The target is a bacterial acyl carrier protein, a small helical protein that ferries growing acyl chains between enzymes. The site addressed here spans several short helices and adjoining loops, and the binder is a nanobody. All structures and binding outcomes described are computational predictions, and none comes from an assay.

Target sequence: MTKEELEEWIVQRVARELSVPPDHIDVSIPLAGLGLDSAQAVALTGELEDLLKRRISPTVVYEHPTISRLAAHLAAVEEPEPGR

Starting nanobody: QVQLVESGGGLVQAGGSLKVSCAASGRTFGIIETAWFRQAPGKEREFVSGINYSGKTNYADSVKGRFTISRDNTKNTVSLQMDSLKPEDTAVYYCAAIVNTAEDPDDKDYDTYWGQGTQVTVSS

Folding the sequences together gives this model.
């Protein structure tokens, strides 16, 4: 998925969690600043694992804490690296 | 800039208790969330517990009911009380903080700071 597709998916998911319209979600502020707690943010990584069919460390939401940075990072990290 | 220093690690017998602390210094008013992670040898770093700006706490299933996170805003310290410790809790414990580092008030420039870790060893 592209950065733009991931960003939109995450925006829709966060908007649903917070019960707000998607266009109220600022992709440039951290998930914590939007009102998600750590458990909700970590749960989001599990949902992204299912979407992208790859392992995603729960630290990723702390290393890339905004929707924009998270989407950019996940789009840049392509396929799993077998035999790494 | 924010610096995080963990302390309170050590050796404890299974069933025992230990408290680790994460002291923040520098631009601590920009901290919006603090969390504990741990990493055992040969394993990925895993989430343990977090506390957000509003004081809401959360825990990984593996530690729920045994660990308690708390924050002391007067000392800029986040602590993790670890009770009923098991050998599988043996790890280096790291704290992490999400901080708004923007110099310009119109900018949003968030970054994540990590401490260097404190070793917790639980013997059987």
């Amino acid at each position: 998925m592209t950065k733009e597709e991931l960003e939109e998916w995450i925006v829709q998911r966060v908007a649903r969690e917070l019960s707000v319209p998607p266009d109220h979600i600022d992709v440039s502020i951290p998930l914590a600043g939007l009102g998600l707690d750590s458990a909700q943010a970590v749960a989001l990584t599990g949902e992204l694992e299912d979407l992208l069919k790859r392992r995603i460390s729960p630290t990723v939401v702390y290393e890339h804490p905004t929707i924009s940075r998270l989407a950019a990072h996940l789009a840049a990290v392509e396929e799993p690296e077998p035999g790494r | 800039q924010v610096q995080l220093v963990e302390s309170g690690g050590g050796l404890v017998q299974a069933g025992g208790s230990l408290k680790v602390s994460c002291a923040a210094s520098g631009r601590t008013f920009g901290i919006i969330e603090t969390a504990w992670f741990r990493q055992a040898p040969g394993k990925e770093r895993e989430f343990v517990s977090g506390i957000n700006y509003s004081g809401k706490t959360n825990y990984a299933d593996s530690v729920k009911g045994r660990f308690t996170i708390s924050r002391d805003n007067t000392k800029n310290t986040v602590s993790l009380q670890m009770d009923s410790l098991k050998p599988e809790d043996t790890a280096v414990y790291y704290c992490a903080a999400i901080v708004n580092t923007a110099e310009d008030p119109d900018d949003k420039d968030y970054d994540t700071y990590w401490g260097q870790g404190t070793q917790v060893t639980v013997s059987s």

Residues are numbered sequentially along each chain, without an antibody numbering scheme. In the starting model, all three CDR loops and several framework residues meet a surface that includes target P30, D37, S38, T59 and Y62. Every replacement is in the binder and is judged against the current lead, the best design so far.

## Design 1

E33D+N58S+K108R, one replacement in each CDR, is predicted to be strongly beneficial. The shorter D33 keeps the hydrogen bonds to target S38 and Y62, though it gives up one to the S38 backbone. Binder S58 now bonds to that backbone as well as to that of target A39. R108 preserves the salt bridge to target D26 and adds a hydrogen bond to target S28. The credit cannot be divided here, and all three pass into the current lead.

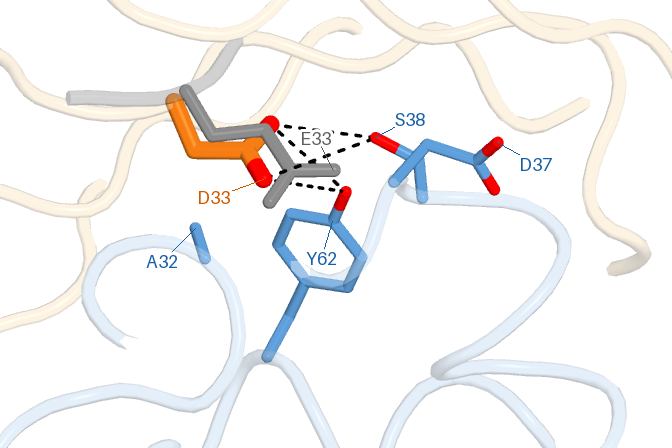
E33D beside target A32, D37, S38 and Y62, with the old side chain gray, the new one orange and target residues blue. These views use one predicted model apiece and draw its polar contacts as dashes; the text follows the consensus of the predictions, so the two can differ.

## Design 2

D33N+G50Q, in CDR1 and CDR2, is predicted to be strongly deleterious. The binder can no longer be placed reliably. Neutralizing D33 may weaken its hydrogen bonds, or glutamine may crowd the space that glycine leaves near target S38.

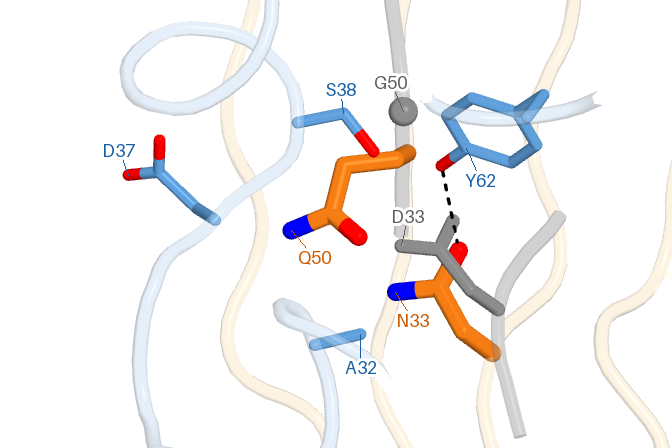
D33N+G50Q near target A32, D37, S38 and Y62.

## Design 3

Y110V, in CDR3, is predicted to be beneficial and joins the current lead. Like tyrosine, valine rests against target P30 and bonds through its backbone to target R69. A small nonpolar side chain appears sufficient, but the unchanged contacts do not explain the gain.

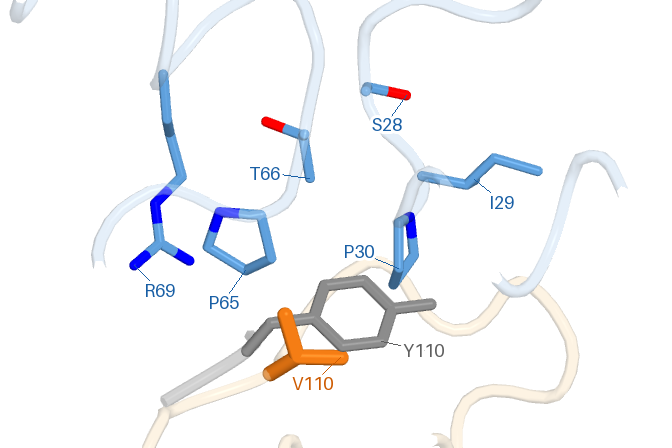
Y110V with target P30, P65 and R69.

## Design 4

I32Y+S58N, in CDR1 and CDR2, is predicted to be markedly deleterious. Tyrosine retains contact with target P30 and also reaches target G33. Asparagine loses serine's contact with target D37 and its hydrogen bond to the target A39 backbone. That loss is a plausible cause, although tyrosine may share the blame.

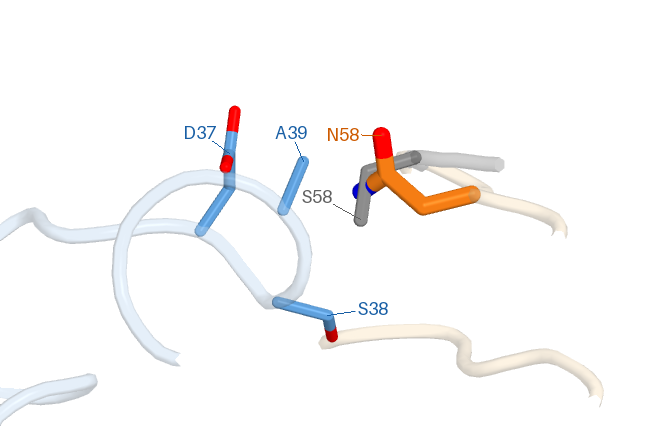
S58N beside target D37, S38 and A39.

## Design 5

D33Y+S58N+T112V, spanning the three CDRs, is predicted to be strongly deleterious. No dependable bound arrangement emerges. All three original residues form hydrogen bonds, T112 to the backbone of target Y62. Valine copies threonine's shape without its hydroxyl, so lost polar contacts may compound the bulk of Y33.

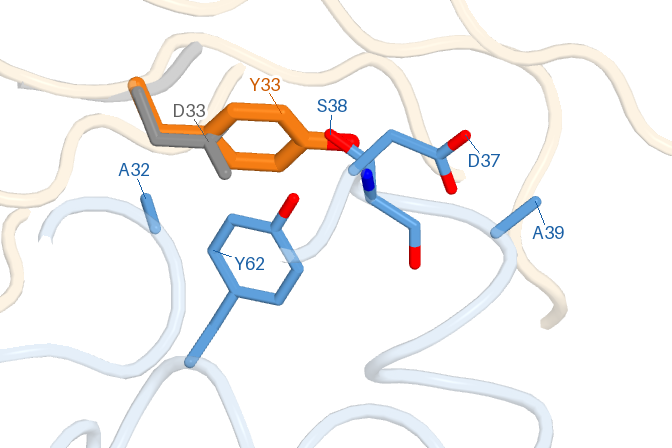
D33Y overlaid on the earlier design's pose, near target A32, S38 and Y62.

## Design 6

Pairing CDR1 and CDR3 replacements in D33F+D107E is predicted to be highly deleterious. The geometry of the complex becomes uncertain. Phenylalanine cannot reproduce aspartate's hydrogen bonds to target S38 and Y62, whereas binder D107 only grazes target I29, so suspicion falls on D33F.

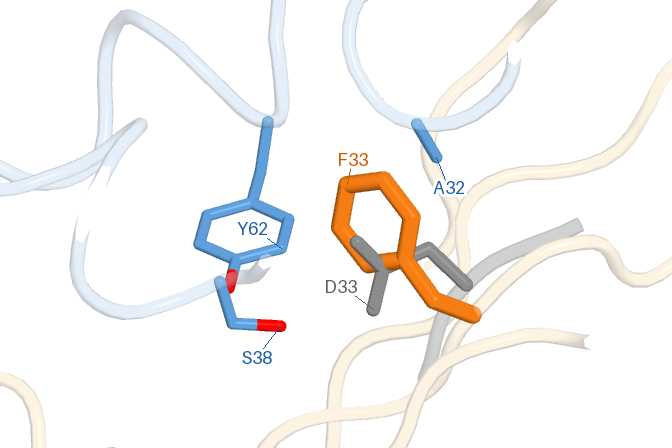
D33F with target A32, S38 and Y62.

## Design 7

D33E alone, restoring the starting CDR1 residue, is predicted to be deleterious. Glutamate still bonds to target S38 and Y62 but loses contact with target A32. Since the charge is unchanged, the shorter acid probably fits better, which suggests that it contributes to the gain in design 1.

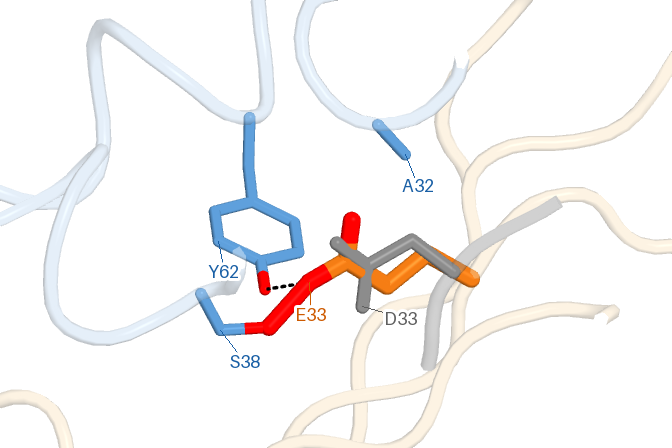
D33E beside target A32, S38 and Y62.

## Design 8

In CDR3, I98L is predicted to be strongly deleterious. Isoleucine lies against both Y62 and P65 of the target, while leucine retains only P65. The two side chains are isomers, so the position of the branch seems to decide whether this residue meets the tyrosine.

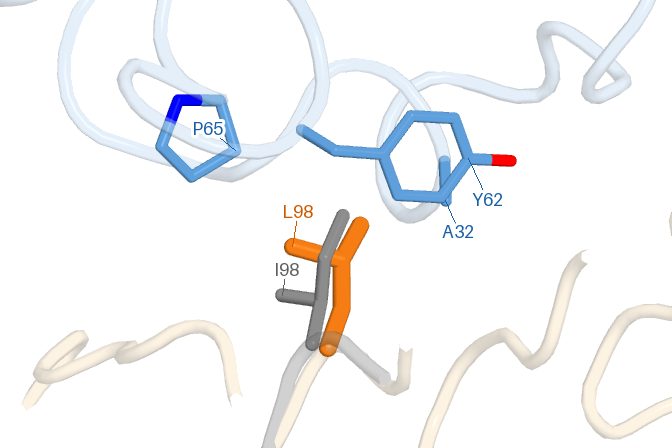
I98L with target A32, Y62 and P65.

## Design 9

A35I, at the end of CDR1, is predicted to be markedly deleterious. Isoleucine touches target Y62 as alanine does, but binder D33 loses both its hydrogen bond and its packing with that tyrosine. The added bulk apparently disturbs a neighbor's interactions.

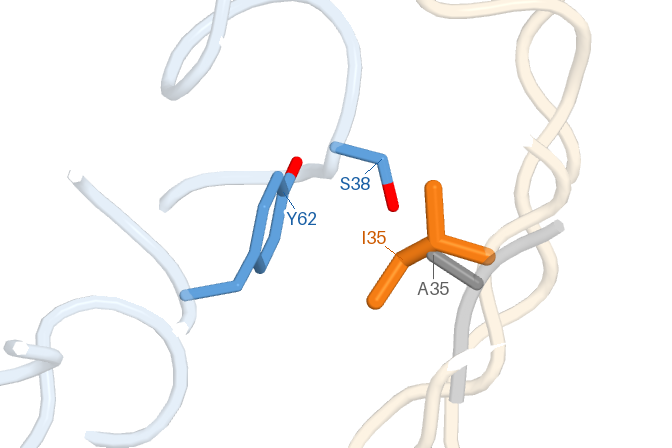
A35I near target S38 and Y62.

## Design 10

The CDR3 replacement T112M is predicted to be strongly deleterious. Threonine sits against target Y62 and E63 and bonds to the Y62 backbone, whereas the methionine variant yields no reliable complex. Either the missing hydroxyl or the greater length could be responsible.

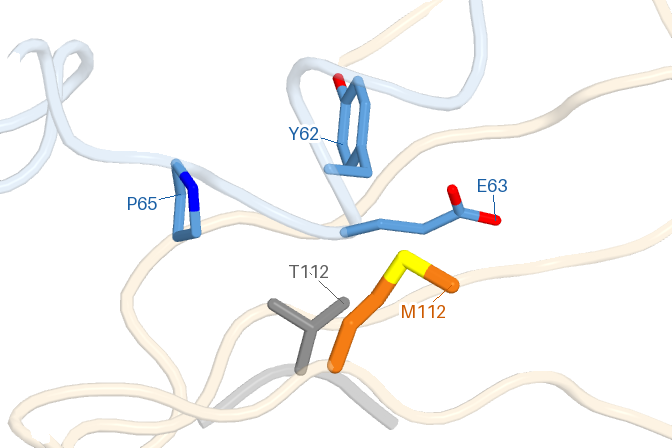
T112M with target Y62, E63 and P65.

## Design 11

D33E+S58N+R108D is predicted to be highly deleterious. The binder's placement is unresolved. Two replacements restore starting residues, of which E33 is already unfavorable alone. The third puts an acid where arginine pairs with target D26, plausibly turning attraction into repulsion.

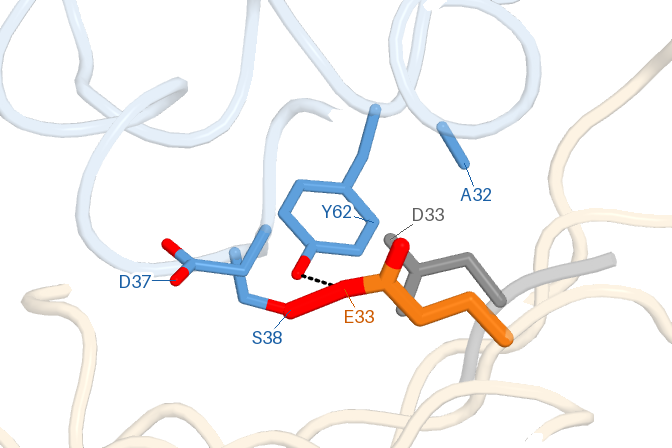
D33E near target A32, D37, S38 and Y62.

## Design 12

A35L, in CDR1, is predicted to be strongly deleterious. No well-defined complex results. Together with A35I, this suggests that the space beside target Y62 fits a methyl group and little more.

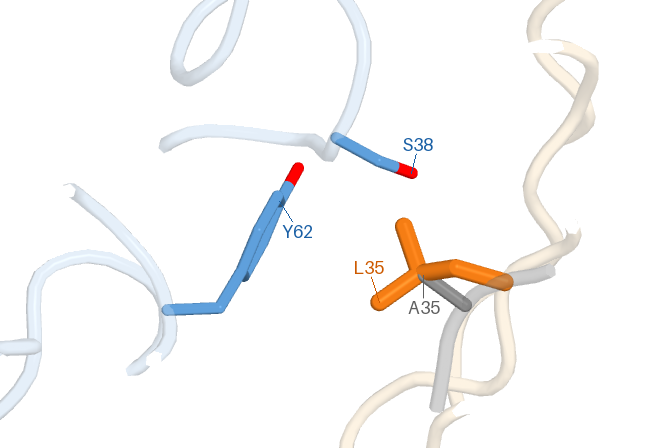
A35L beside target S38 and Y62.

## Design 13

D107E, in CDR3, is predicted to be neutral and is not retained. Aspartate only brushes target I29, and glutamate finds no lasting partner. This tolerance points to D33F as the damaging replacement in design 6.

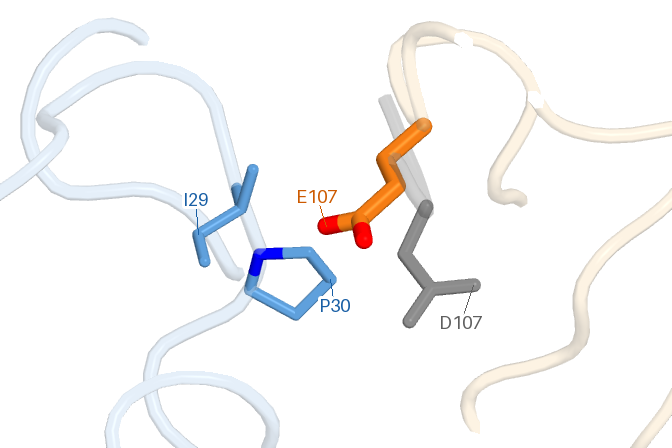
D107E near target I29 and P30.

## Design 14

A35Y+K56N+T112Y, one replacement per CDR, is predicted to be strongly deleterious. The model offers no trustworthy arrangement. Two large rings replace small residues beside target Y62, and asparagine lacks the charge for lysine's salt bridge with target D37. Any of these could contribute.

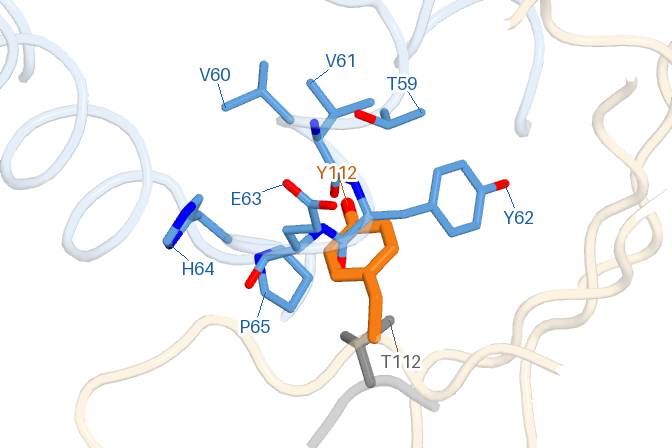
T112Y overlaid on the earlier design's pose, near target T59, Y62, E63 and P65.

## Design 15

G50E+I51L+D107N, in CDR2 and CDR3, is predicted to be markedly deleterious. E50 gains hydrogen bonds to target S38 and Y62, while L51 and N107 contribute little contact. However, binder D33 loses its bond to target S38, and binder F37 and S58 lose contact with target P58 and D37, respectively. The new acid may compete with D33, gaining bonds at the expense of established ones.

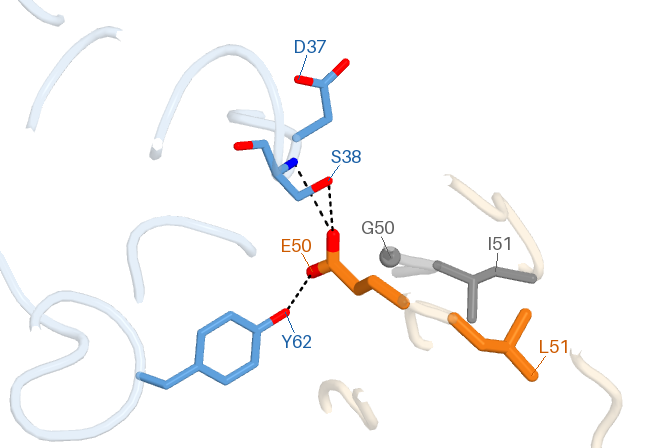
G50E+I51L with target D37, S38 and Y62.

## Design 16

N52I+K56R, both in CDR2, is predicted to be beneficial. Where asparagine only skims target L36 and D37, isoleucine settles against target A32 and D37. Arginine keeps the salt bridge to target D37 and, with its additional donor groups, also bonds to the target G35 backbone. Either or both may account for the gain, and the pair enters the current lead.

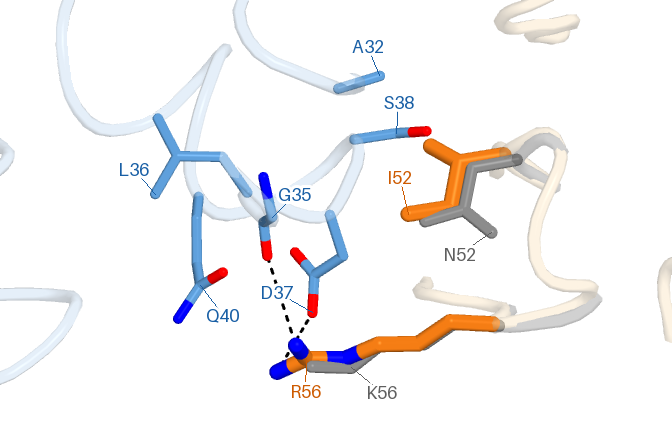
N52I+K56R with target A32, G35, L36 and D37.

## Design 17

G50Q+I52K, also in CDR2, is predicted to be strongly deleterious. The binding mode is uncertain. Lysine brings a charge into isoleucine's contact with target A32, and glutamine may crowd target S38, but the two effects cannot be separated.

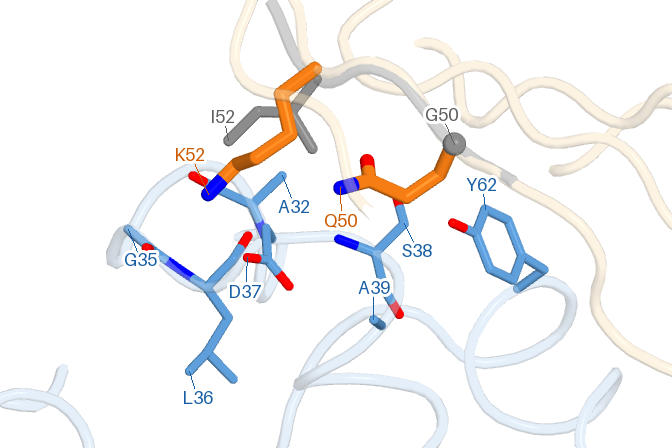
G50Q+I52K overlaid on the earlier design's pose, near target A32, D37, S38 and Y62.

## Design 18

In CDR3, V110E is predicted to be deleterious. The contact with target P30 and the backbone bond to target R69 both persist, so the contacts leave the decline unexplained. Glutamate forms no salt bridge with R69 and may pay an uncompensated cost for shedding water.

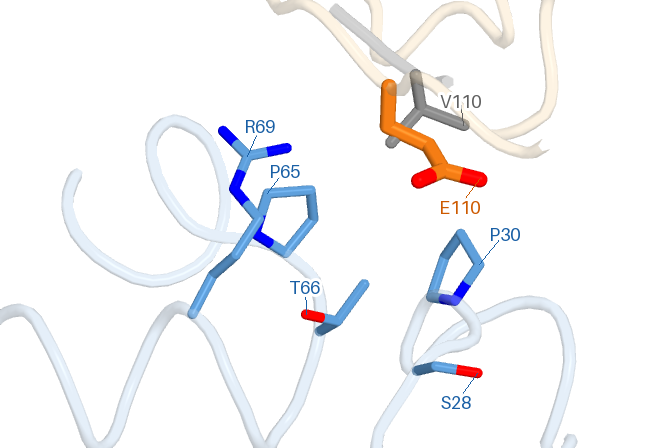
V110E with target P30, P65 and R69.

## Design 19

D33Y+D106F, in CDR1 and CDR3, is predicted to be highly deleterious. No convincing complex is obtained. Binder D106 has only marginal contact with target I29, so the likelier cause is a bulky ring replacing the acid that links target S38 and Y62.

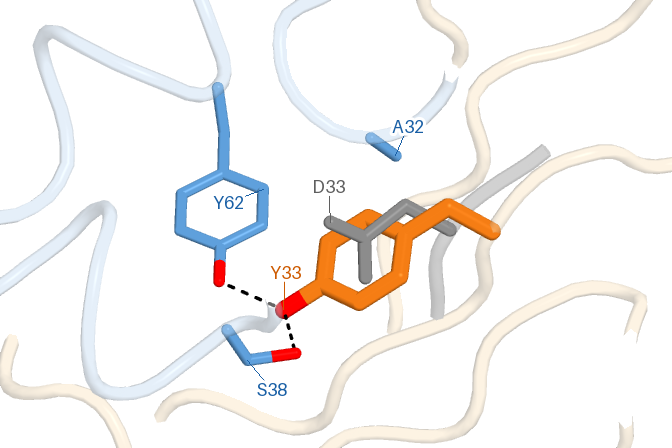
D33Y beside target A32, S38 and Y62.

## The resulting interface

The best design carries E33D+N52I+K56R+N58S+K108R+Y110V. It is predicted to be a large improvement on the start, with a confidently modelled interface.

Final nanobody: QVQLVESGGGLVQAGGSLKVSCAASGRTFGIIDTAWFRQAPGKEREFVSGIIYSGRTSYADSVKGRFTISRDNTKNTVSLQMDSLKPEDTAVYYCAAIVNTAEDPDDRDVDTYWGQGTQVTVSS

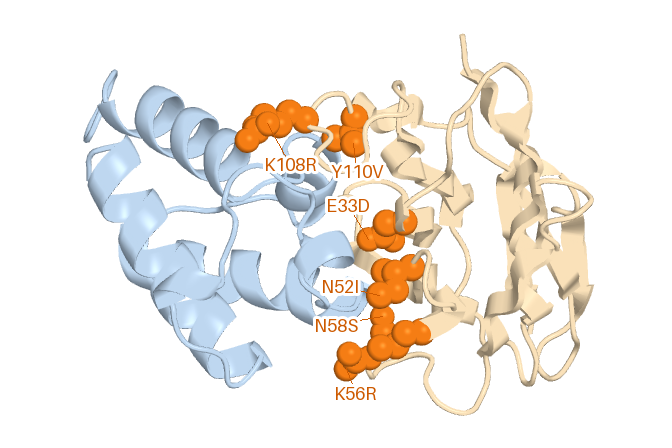
The final complex, with the target pale blue, the binder pale orange and side chains that differ from the start as orange spheres.

The predictions favor a close fit around target Y62. The binder supplies a short acid at 33 that also bonds to target S38, a small alanine at 35, isoleucine rather than leucine at 98, and a hydrogen-bonding threonine at 112. Framework F37, R45, F47 and W114 cover the neighboring surface, including target T59 and V42, and binder E44 pairs with target R55, although none of these is varied.

Around this center, the favored binder has a compact nonpolar residue at 110 against target P30. It also has isoleucine at 52, arginine at 56 and serine at 58 around target D37, and arginine at 108 beside target S28, these four being supported only in combinations.

The predictions argue against enlarging binder positions 35 or 112, lengthening the acid at 33 or exchanging it for a ring, and placing an acid at 110. Glycine is the safer choice at 50, although its replacements always accompany others. At this site, the models favor added contacts only when the arrangement around target S38 and Y62 stays intact.